The target was an iron-containing redox enzyme family protein from a Planctomycetota bacterium.

Target sequence: MGVTASQIYNRSELTNADTILNQHFLKTLEDEARRHEVFDHPFLIRLSKGVFSEKGVRFAFIQFSKHVRIFTSCLSHLIGMAPDIRDRVVLFDNLNEELGGGQLSHSHYMLYLRMMGSMGISNEEIERTPMLTSMELLNDGLRQAVQRSFTSGLSWLGIGGELTIPNNFPYLAQGLRRTFAQLDMGFFEHHGEVDQGHSDDSNLLLAMQIKEHADRTLIRSEVLKSLFLRAAVWKEIDENAARM

Starting nanobody binder, numbered sequentially like the target: QVQLVESGGGLVQAGGSLRLSCAASGRTFSIYTMGWFRQAQGKEREFVATIEVKSGSTYYTNSVKGRFTISRDDATNTVYLQMNSLKPEDTAIYYCAAGMFPPGSRGLDADLAWYWGQGTQVTVSS

Backbone model:
């Protein structure tokens, strides 16, 4: 059980009028983001219905591995950008969970690689397969956002990223299940066990960063950029997987 | 393996109530979202309700919102669908399902369920 933002900040900070208004803004932004096509993207729906060949599904998951692989390094950099020790503690708890709580085999990326291995995909095959242009742009965009500022990086990782997971992962898991008879589904099952409260933590941390109206405009812009690039990734994966 | 067994269906007068139960065996309750789907004769199977495993968040199709309540009992690994103010259009075979479902009704369909019960008939007479 990890440390949440609501547990580590004082009640007076959590009930501050500006913080409440900022949380309301962020909730409204979440509602807007959930209407973005990325949440139920046509590629994900098609994948879940079994439209793609085995080769196409393998390609799609090789491409997705390229993003999964960089997540903890981006989160680590974001932690280094955090202006408050309490923000670092909350985000470290997230990072520690992503890294398996000190057990390498339970880290999310190692769970992903174990799943890939059960599909017959080696690490060498993953490395040999070039990243799609959209994936390069998404990964570079995320790296730049976490280097640009704490607020920008958190916008990409939170509402612009992790908010999509509860919607996206069911489609991904079903696509794999339809395609392969025997799979290690630990990556997806671990996500089913883990509280998806990371988005709520990101929102509270972001609320603490909003000092003026321009910060709200920036956060919205960063979220939309991240969602746009994620949708572009799904589209490019669809186009390539369909030819396979 | 996961096994799902529904019960509680039957014939009821319009305006009446029924409580459906779905007993899960195996690992379903600890790692999967549970839900109810229904299929009226001659129609496609449709989403009715889900309850998320950890958050406990519930989602309903619009036509049953306010009338149906999904709940869970961790002690018995059972999911319930309390159906109040029943209408003839609620007549269908009700299926319990387990899988990984997106939250809410956004893009939900039967294709996301991994395990299904055999179904229980609900008939609402006018």

All structures and binding outcomes described here were computed, and none came from an assay.

## Candidate 1

P103V, R106Y and A113K altered CDR3 of the starting binder, the initial reference. Pro103 had packed against target Pro166 and Asn167, Ala113 had grazed target Arg177, and Arg106 had no stable partner. The main finding was a greatly weakened predicted interaction. No reliable pose emerged, and the mutations' effects could not be separated.

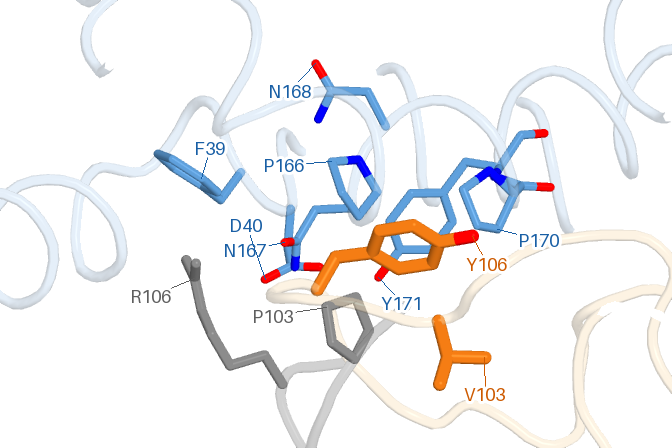
R106Y and P103V overlaid on the earlier pose near target Asp40, Pro166 and Asn167, with old side chains gray, new ones orange and target residues blue. These views use one predicted model apiece and draw its polar contacts as dashes; a bond that most other predictions lack is treated as absent in the text.

## Candidate 2

I31F and Y32Q in CDR1 accompanied D111N in CDR3. Ile31 had rested on target Glu189 and Glu193, and Tyr32 had hydrogen-bonded to Glu189. Asp111 had a salt bridge to target Arg178 and a backbone hydrogen bond to target Gln174. Introduced into the reference, these mutations severely impaired predicted binding. The binder could not be placed with confidence, and losing Asp111's charge was one possible contributor.

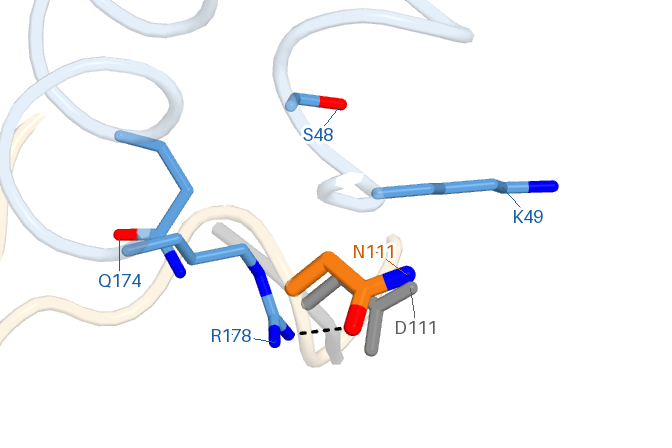
D111N with target Ser48, Lys49, Gln174 and Arg178.

## Candidate 3

F101L replaced a CDR3 residue that only brushed target Pro166 and Pro170. This form was predicted to grip the target about as tightly as the reference. Leucine made the same marginal contacts, suggesting that the aromatic ring had added little.

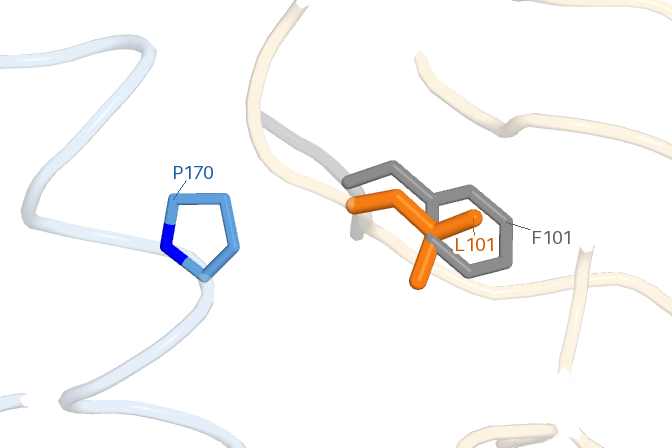
F101L beside target Pro170.

## Candidate 4

V53S in CDR2 was paired with A110P in CDR3. Val53 had grazed target Gly192, while Ala110 had no steady contact. The predicted outcome was a gain in binding, and this candidate became the reference. Neither new residue engaged the target consistently, so contacts did not explain the gain.

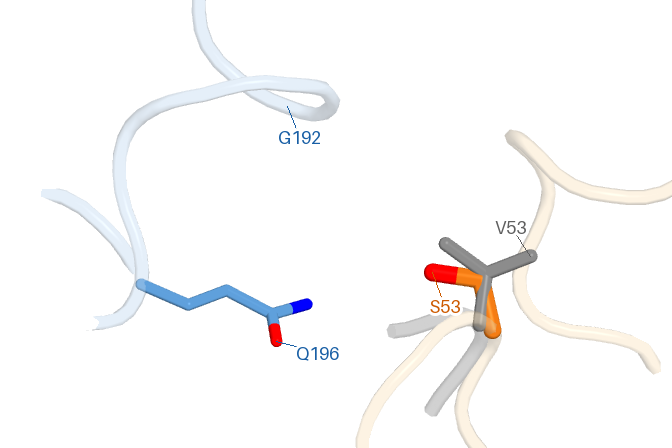
V53S near target Gly192 and Gln196.

## Candidate 5

D111G removed a side chain that, in the new reference, formed salt bridges with target Lys49 and Arg178, alongside the backbone bond to target Gln174. Against the reference, the variant was predicted to bind more weakly. Glycine retained none of these contacts, and binder Arg106 lost its salt bridge to target Asp40. A new bond from binder Tyr115 to target Glu189 apparently could not make up for removing an acid from this basic patch.

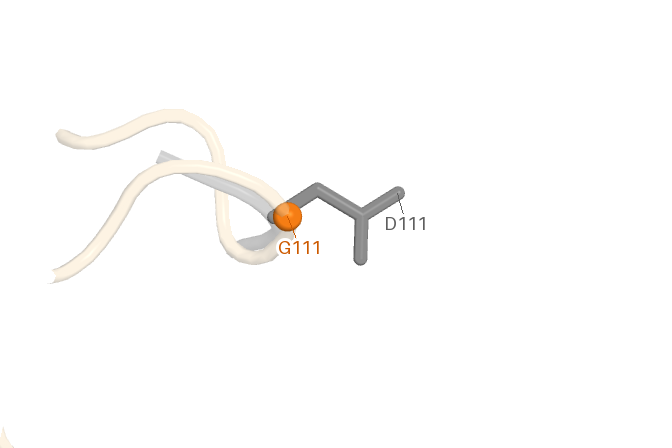
D111G, with the old binder overlaid on the new pose.

## Candidate 6

P103V and W114G both lay in CDR3. Pro103 had sat against target Pro166 and Asn167. Trp114 had covered target Ala173, Arg177, Met185 and Glu189, with a backbone hydrogen bond to Arg177. The net prediction was far poorer binding. No dependable pose was found. Removing the broad indole ring plausibly cost packing, although P103V could also have contributed.

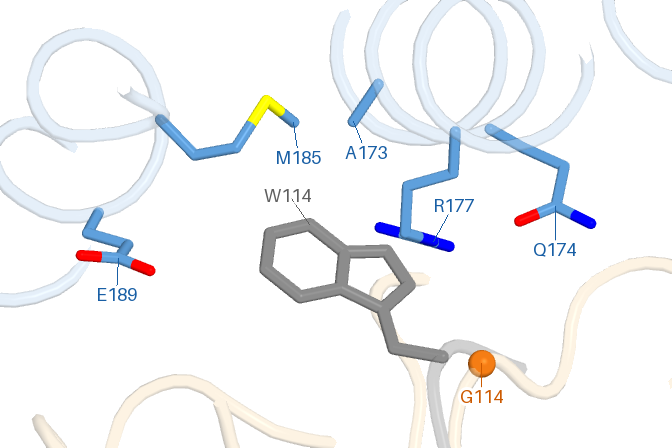
W114G with target Ala173, Gln174, Arg177, Met185 and Glu189.

## Candidate 7

R106K changed the CDR3 residue that packed against target Asp40 and formed a salt bridge with it. Notably, it left the predicted interaction essentially unchanged, and it was not retained. Lysine found no stable partner and the pose shifted. Binder Asp109 and Asp111 lost their bridges to target Lys49, while binder Met100 gained a backbone bond to target Gln174 and binder Leu112 met target Arg178. These exchanges may have balanced out.

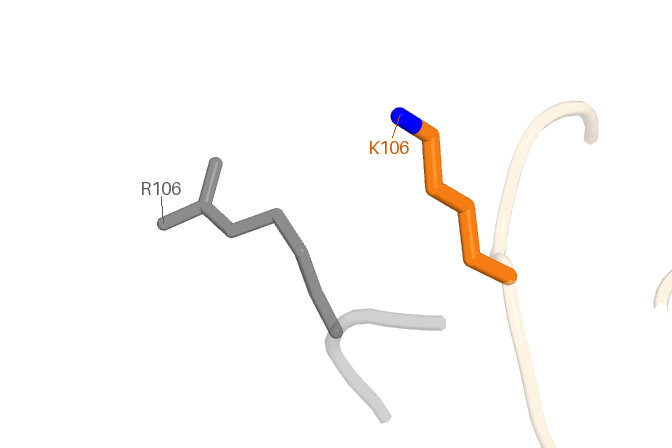
R106K, with the old binder overlaid on the new pose.

## Candidate 8

P103I, A113T and W114A were combined in CDR3. Pro103 had contacted target Pro166 and Asn167, Ala113 had skimmed target Gln174, and Trp114 had covered the patch around target Arg177 and Met185. Placed in the reference, they impaired modelled binding. Thr113 packed against Gln174, but Ile103 lost steady contact and Ala114 merely grazed Arg177. The pose moved, taking binder Met100 and Pro102 off target Pro170, so lost nonpolar packing was a likely cause.

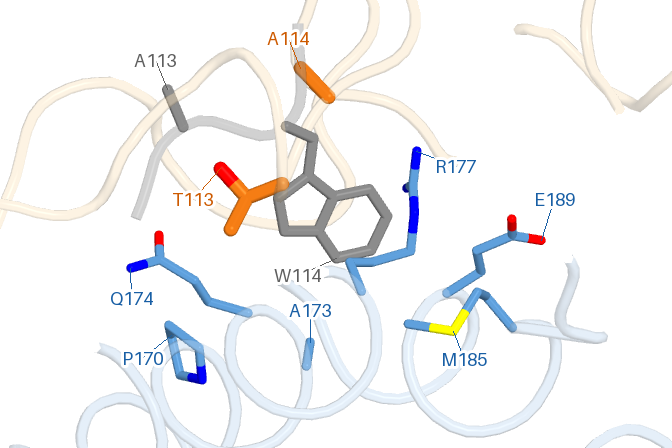
W114A and A113T with target Gln174, Arg177 and Met185.

## Candidate 9

P102H, W114K and Y115W also altered CDR3. Pro102 had lain against target Pro170 and Tyr171, Trp114 against the Arg177 and Met185 patch, and Tyr115 at the fringe of Arg177. This form was expected to grip the target far less tightly. Its placement was unresolved. Lysine beside the target's arginine may have been unfavorable, but no mutation was isolated.

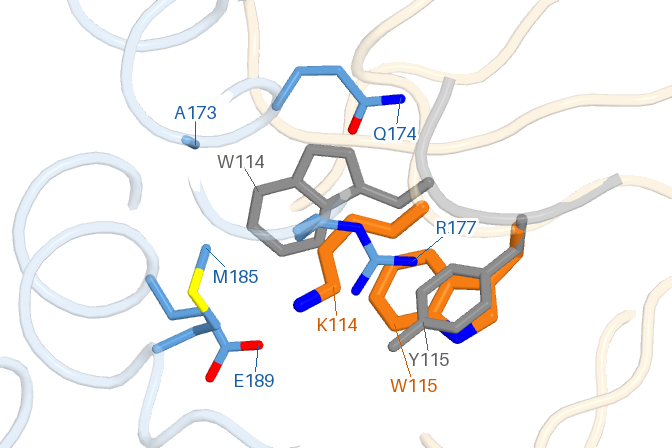
W114K and Y115W overlaid on the earlier pose near target Arg177 and Met185.

## Candidate 10

P103F alone replaced the CDR3 proline lying against target Pro166 and Asn167. The computed outcome was a loss of binding. Phenylalanine packed against target Arg34 and Pro166 and made a main-chain hydrogen bond with the latter. However, it left Asn167, and binder Arg106 left target Asp40. Proline's compact, rigid ring probably suited this site better, consistent with the earlier candidates carrying valine or isoleucine.

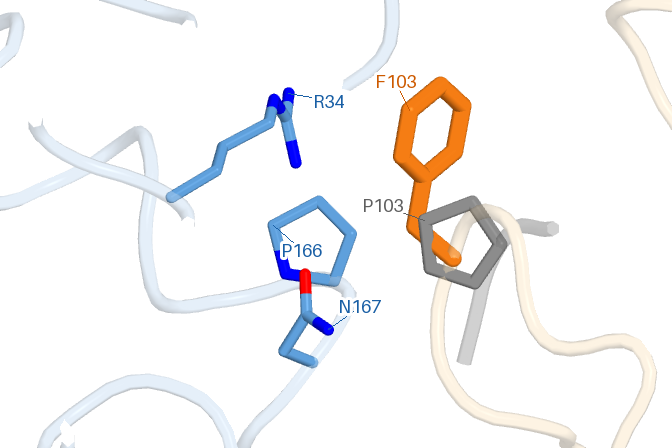
P103F with target Arg34, Pro166 and Asn167.

## Candidate 11

S105G changed a CDR3 residue with no stable target partner. Compared with the reference, the variant was predicted to bind more tightly, and it was carried forward. Glycine made no steady contact either, and some contacts disappeared, including the salt bridge from binder Arg27 to target Glu189. The contacts therefore offered no explanation.

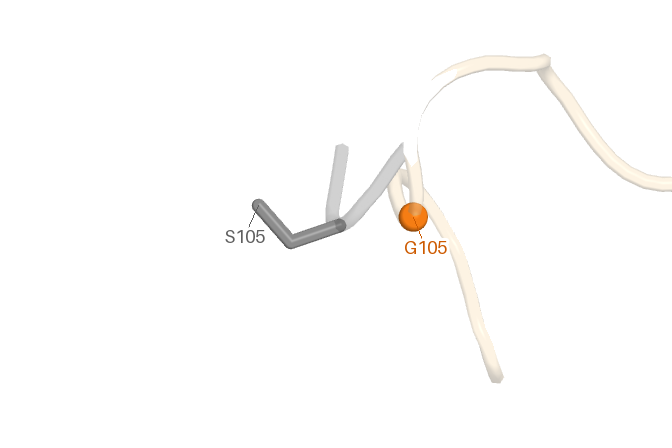
Close-up of S105G.

## Candidate 12

Y32F, E52R and F101Q spanned all three CDRs. Tyr32 had hydrogen-bonded to target Glu189, Glu52 had no steady contact, and Phe101 had brushed target Pro166 and Pro170. The overall prediction was improved binding, making this the reference.

Arg52 formed a salt bridge with target Glu193, Gln101 made a backbone hydrogen bond to it, and Phe32 just reached it. Binder Arg27 regained target Glu189, while bridges from binder Asp109 to target Lys49 and binder Asp111 to target Arg178 were lost. Better complementarity to the acidic patch may have helped, although no single mutation could be credited.

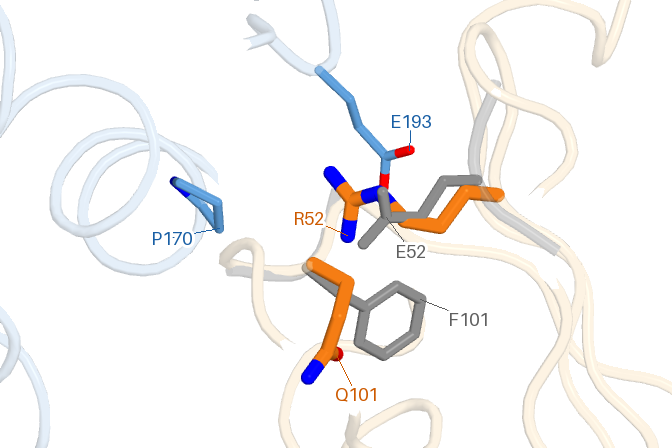
F101Q and E52R with target Pro170 and Glu193.

## Candidate 13

G104T, G105H and L108F replaced CDR3 residues that all lacked steady target contacts. The key result was a stronger predicted interaction, and all three were kept in the reference.

Thr104 packed against target Arg34 and Asn167 and hydrogen-bonded to Asn167. His105 packed against and hydrogen-bonded to target Asp40, which lost its bridge to binder Arg106. Phe108 remained unengaged, while binder Met100 reached target Phe169. Polar side chains meeting this polar surface offered a plausible explanation for the joint gain.

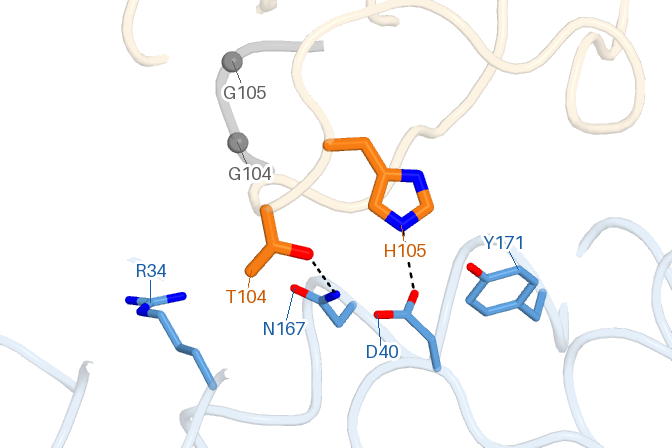
G104T and G105H with target Arg34, Asp40, Asn167 and Tyr171.

## Candidate 14

L112Y, A113V and Y115L fell late in CDR3. Leu112 had packed against target Pro170, Tyr171 and Gln174, Ala113 had a backbone hydrogen bond to Gln174, and Tyr115 had grazed target Arg177. Swapped into the reference, they sharply reduced predicted binding. Tyr112 hydrogen-bonded to target Ser48 but left Pro170, Val113 lost the Gln174 bond, and Leu115 had no stable partner. Binder Met100, Pro102 and Thr104 also lost contacts, suggesting a poorer fit across the loop.

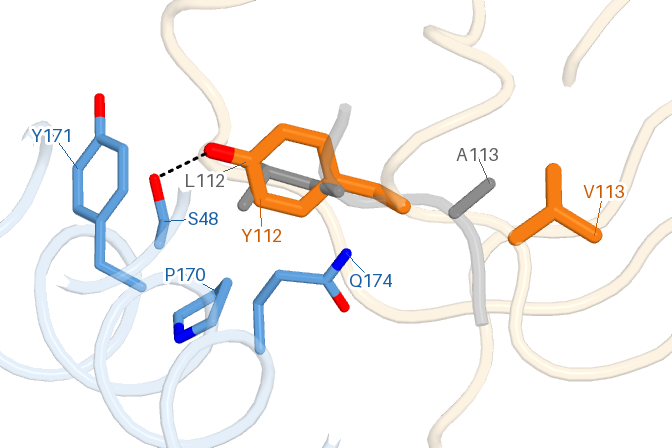
L112Y and A113V with target Ser48, Pro170, Tyr171 and Gln174.

## Candidate 15

P102D, P103L and T104P replaced consecutive CDR3 residues. The prolines had together covered target Pro166, Asn167, Pro170 and Tyr171, and Thr104 had engaged target Arg34 and Asn167. This form was modelled to hold the target much less tightly. Asp102 and Leu103 made only glancing contacts, Pro104 rested on Pro166, and binder His105 lost its bond to target Asp40. Moving the prolines probably reshaped the loop, and aspartate may have been ill suited to a nonpolar site near target Glu193.

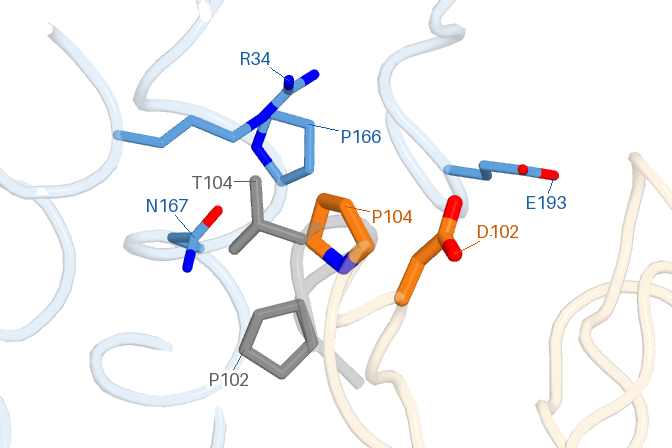
P102D and T104P near target Arg34, Pro166, Asn167 and Glu193, with the old binder overlaid on the new pose.

## Candidate 16

L112Q alone replaced the CDR3 leucine resting on target Pro170, Tyr171 and Gln174. The predicted outcome was a loss of binding. Like tyrosine, glutamine hydrogen-bonded to target Ser48 and kept Tyr171 and Gln174, but left Pro170. The new polar bond apparently did not compensate for leucine's nonpolar fit.

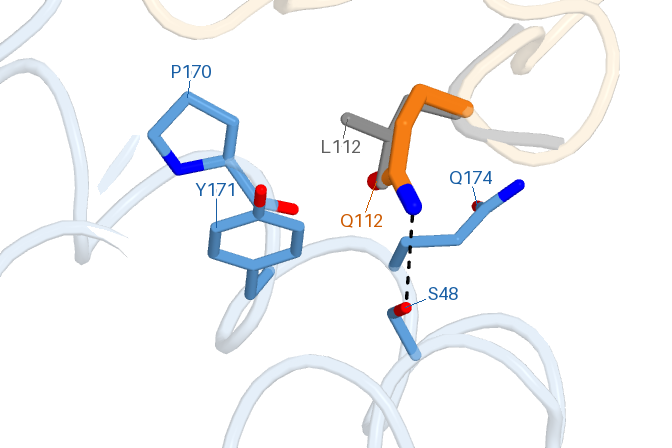
L112Q with target Ser48, Pro170, Tyr171 and Gln174.

## Final design and target preferences

Candidate 13 was the best overall, with a confidently modelled interface and far better predicted binding than the start. It carried Y32F, E52R, V53S, F101Q, G104T, S105H (by way of glycine), L108F and A110P.

Final sequence: QVQLVESGGGLVQAGGSLRLSCAASGRTFSIFTMGWFRQAQGKEREFVATIRSKSGSTYYTNSVKGRFTISRDDATNTVYLQMNSLKPEDTAIYYCAAGMQPPTHRGFDPDLAWYWGQGTQVTVSS

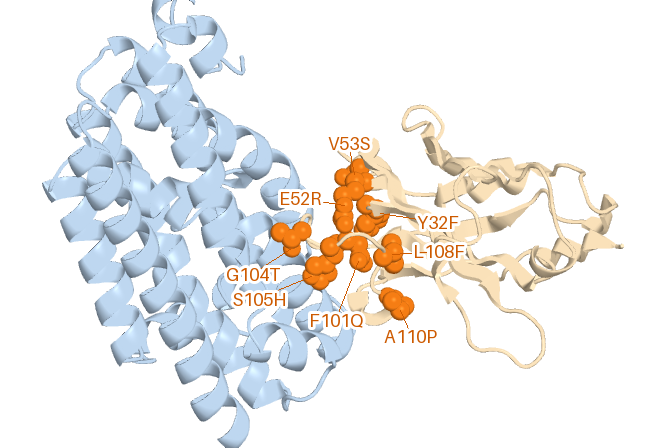
The final complex, with the target pale blue, the binder pale orange and side chains differing from the start as orange spheres.

The predictions favored an interface carried mainly by CDR3. Nonpolar binder residues Met100, Pro102, Pro103 and Leu112 covered target Pro166, Asn167 and Phe169 to Tyr171. The large aromatic Trp114 lay against target Arg177 and Met185, and the backbone of binder residues 111, 113 and 114 bonded to the helix bearing target Gln174, Arg177 and Arg178.

Around this core, the predictions favored an acid at binder position 111 facing target Lys49, and hydrogen-bonding side chains at 104 and 105 facing target Asn167 and Asp40. Binder Ile31 packed against target Glu189. The bonds from binder Arg52 and Gln101 to target Glu193 were not evident in the final interface, so their value was less certain.

The predictions argued against removing the Asp111 side chain, putting a bulky residue at 103, or trading Leu112's packing for a hydrogen bond. Replacing Pro102 or Trp114 also appeared best avoided, although those positions were only ever mutated alongside others.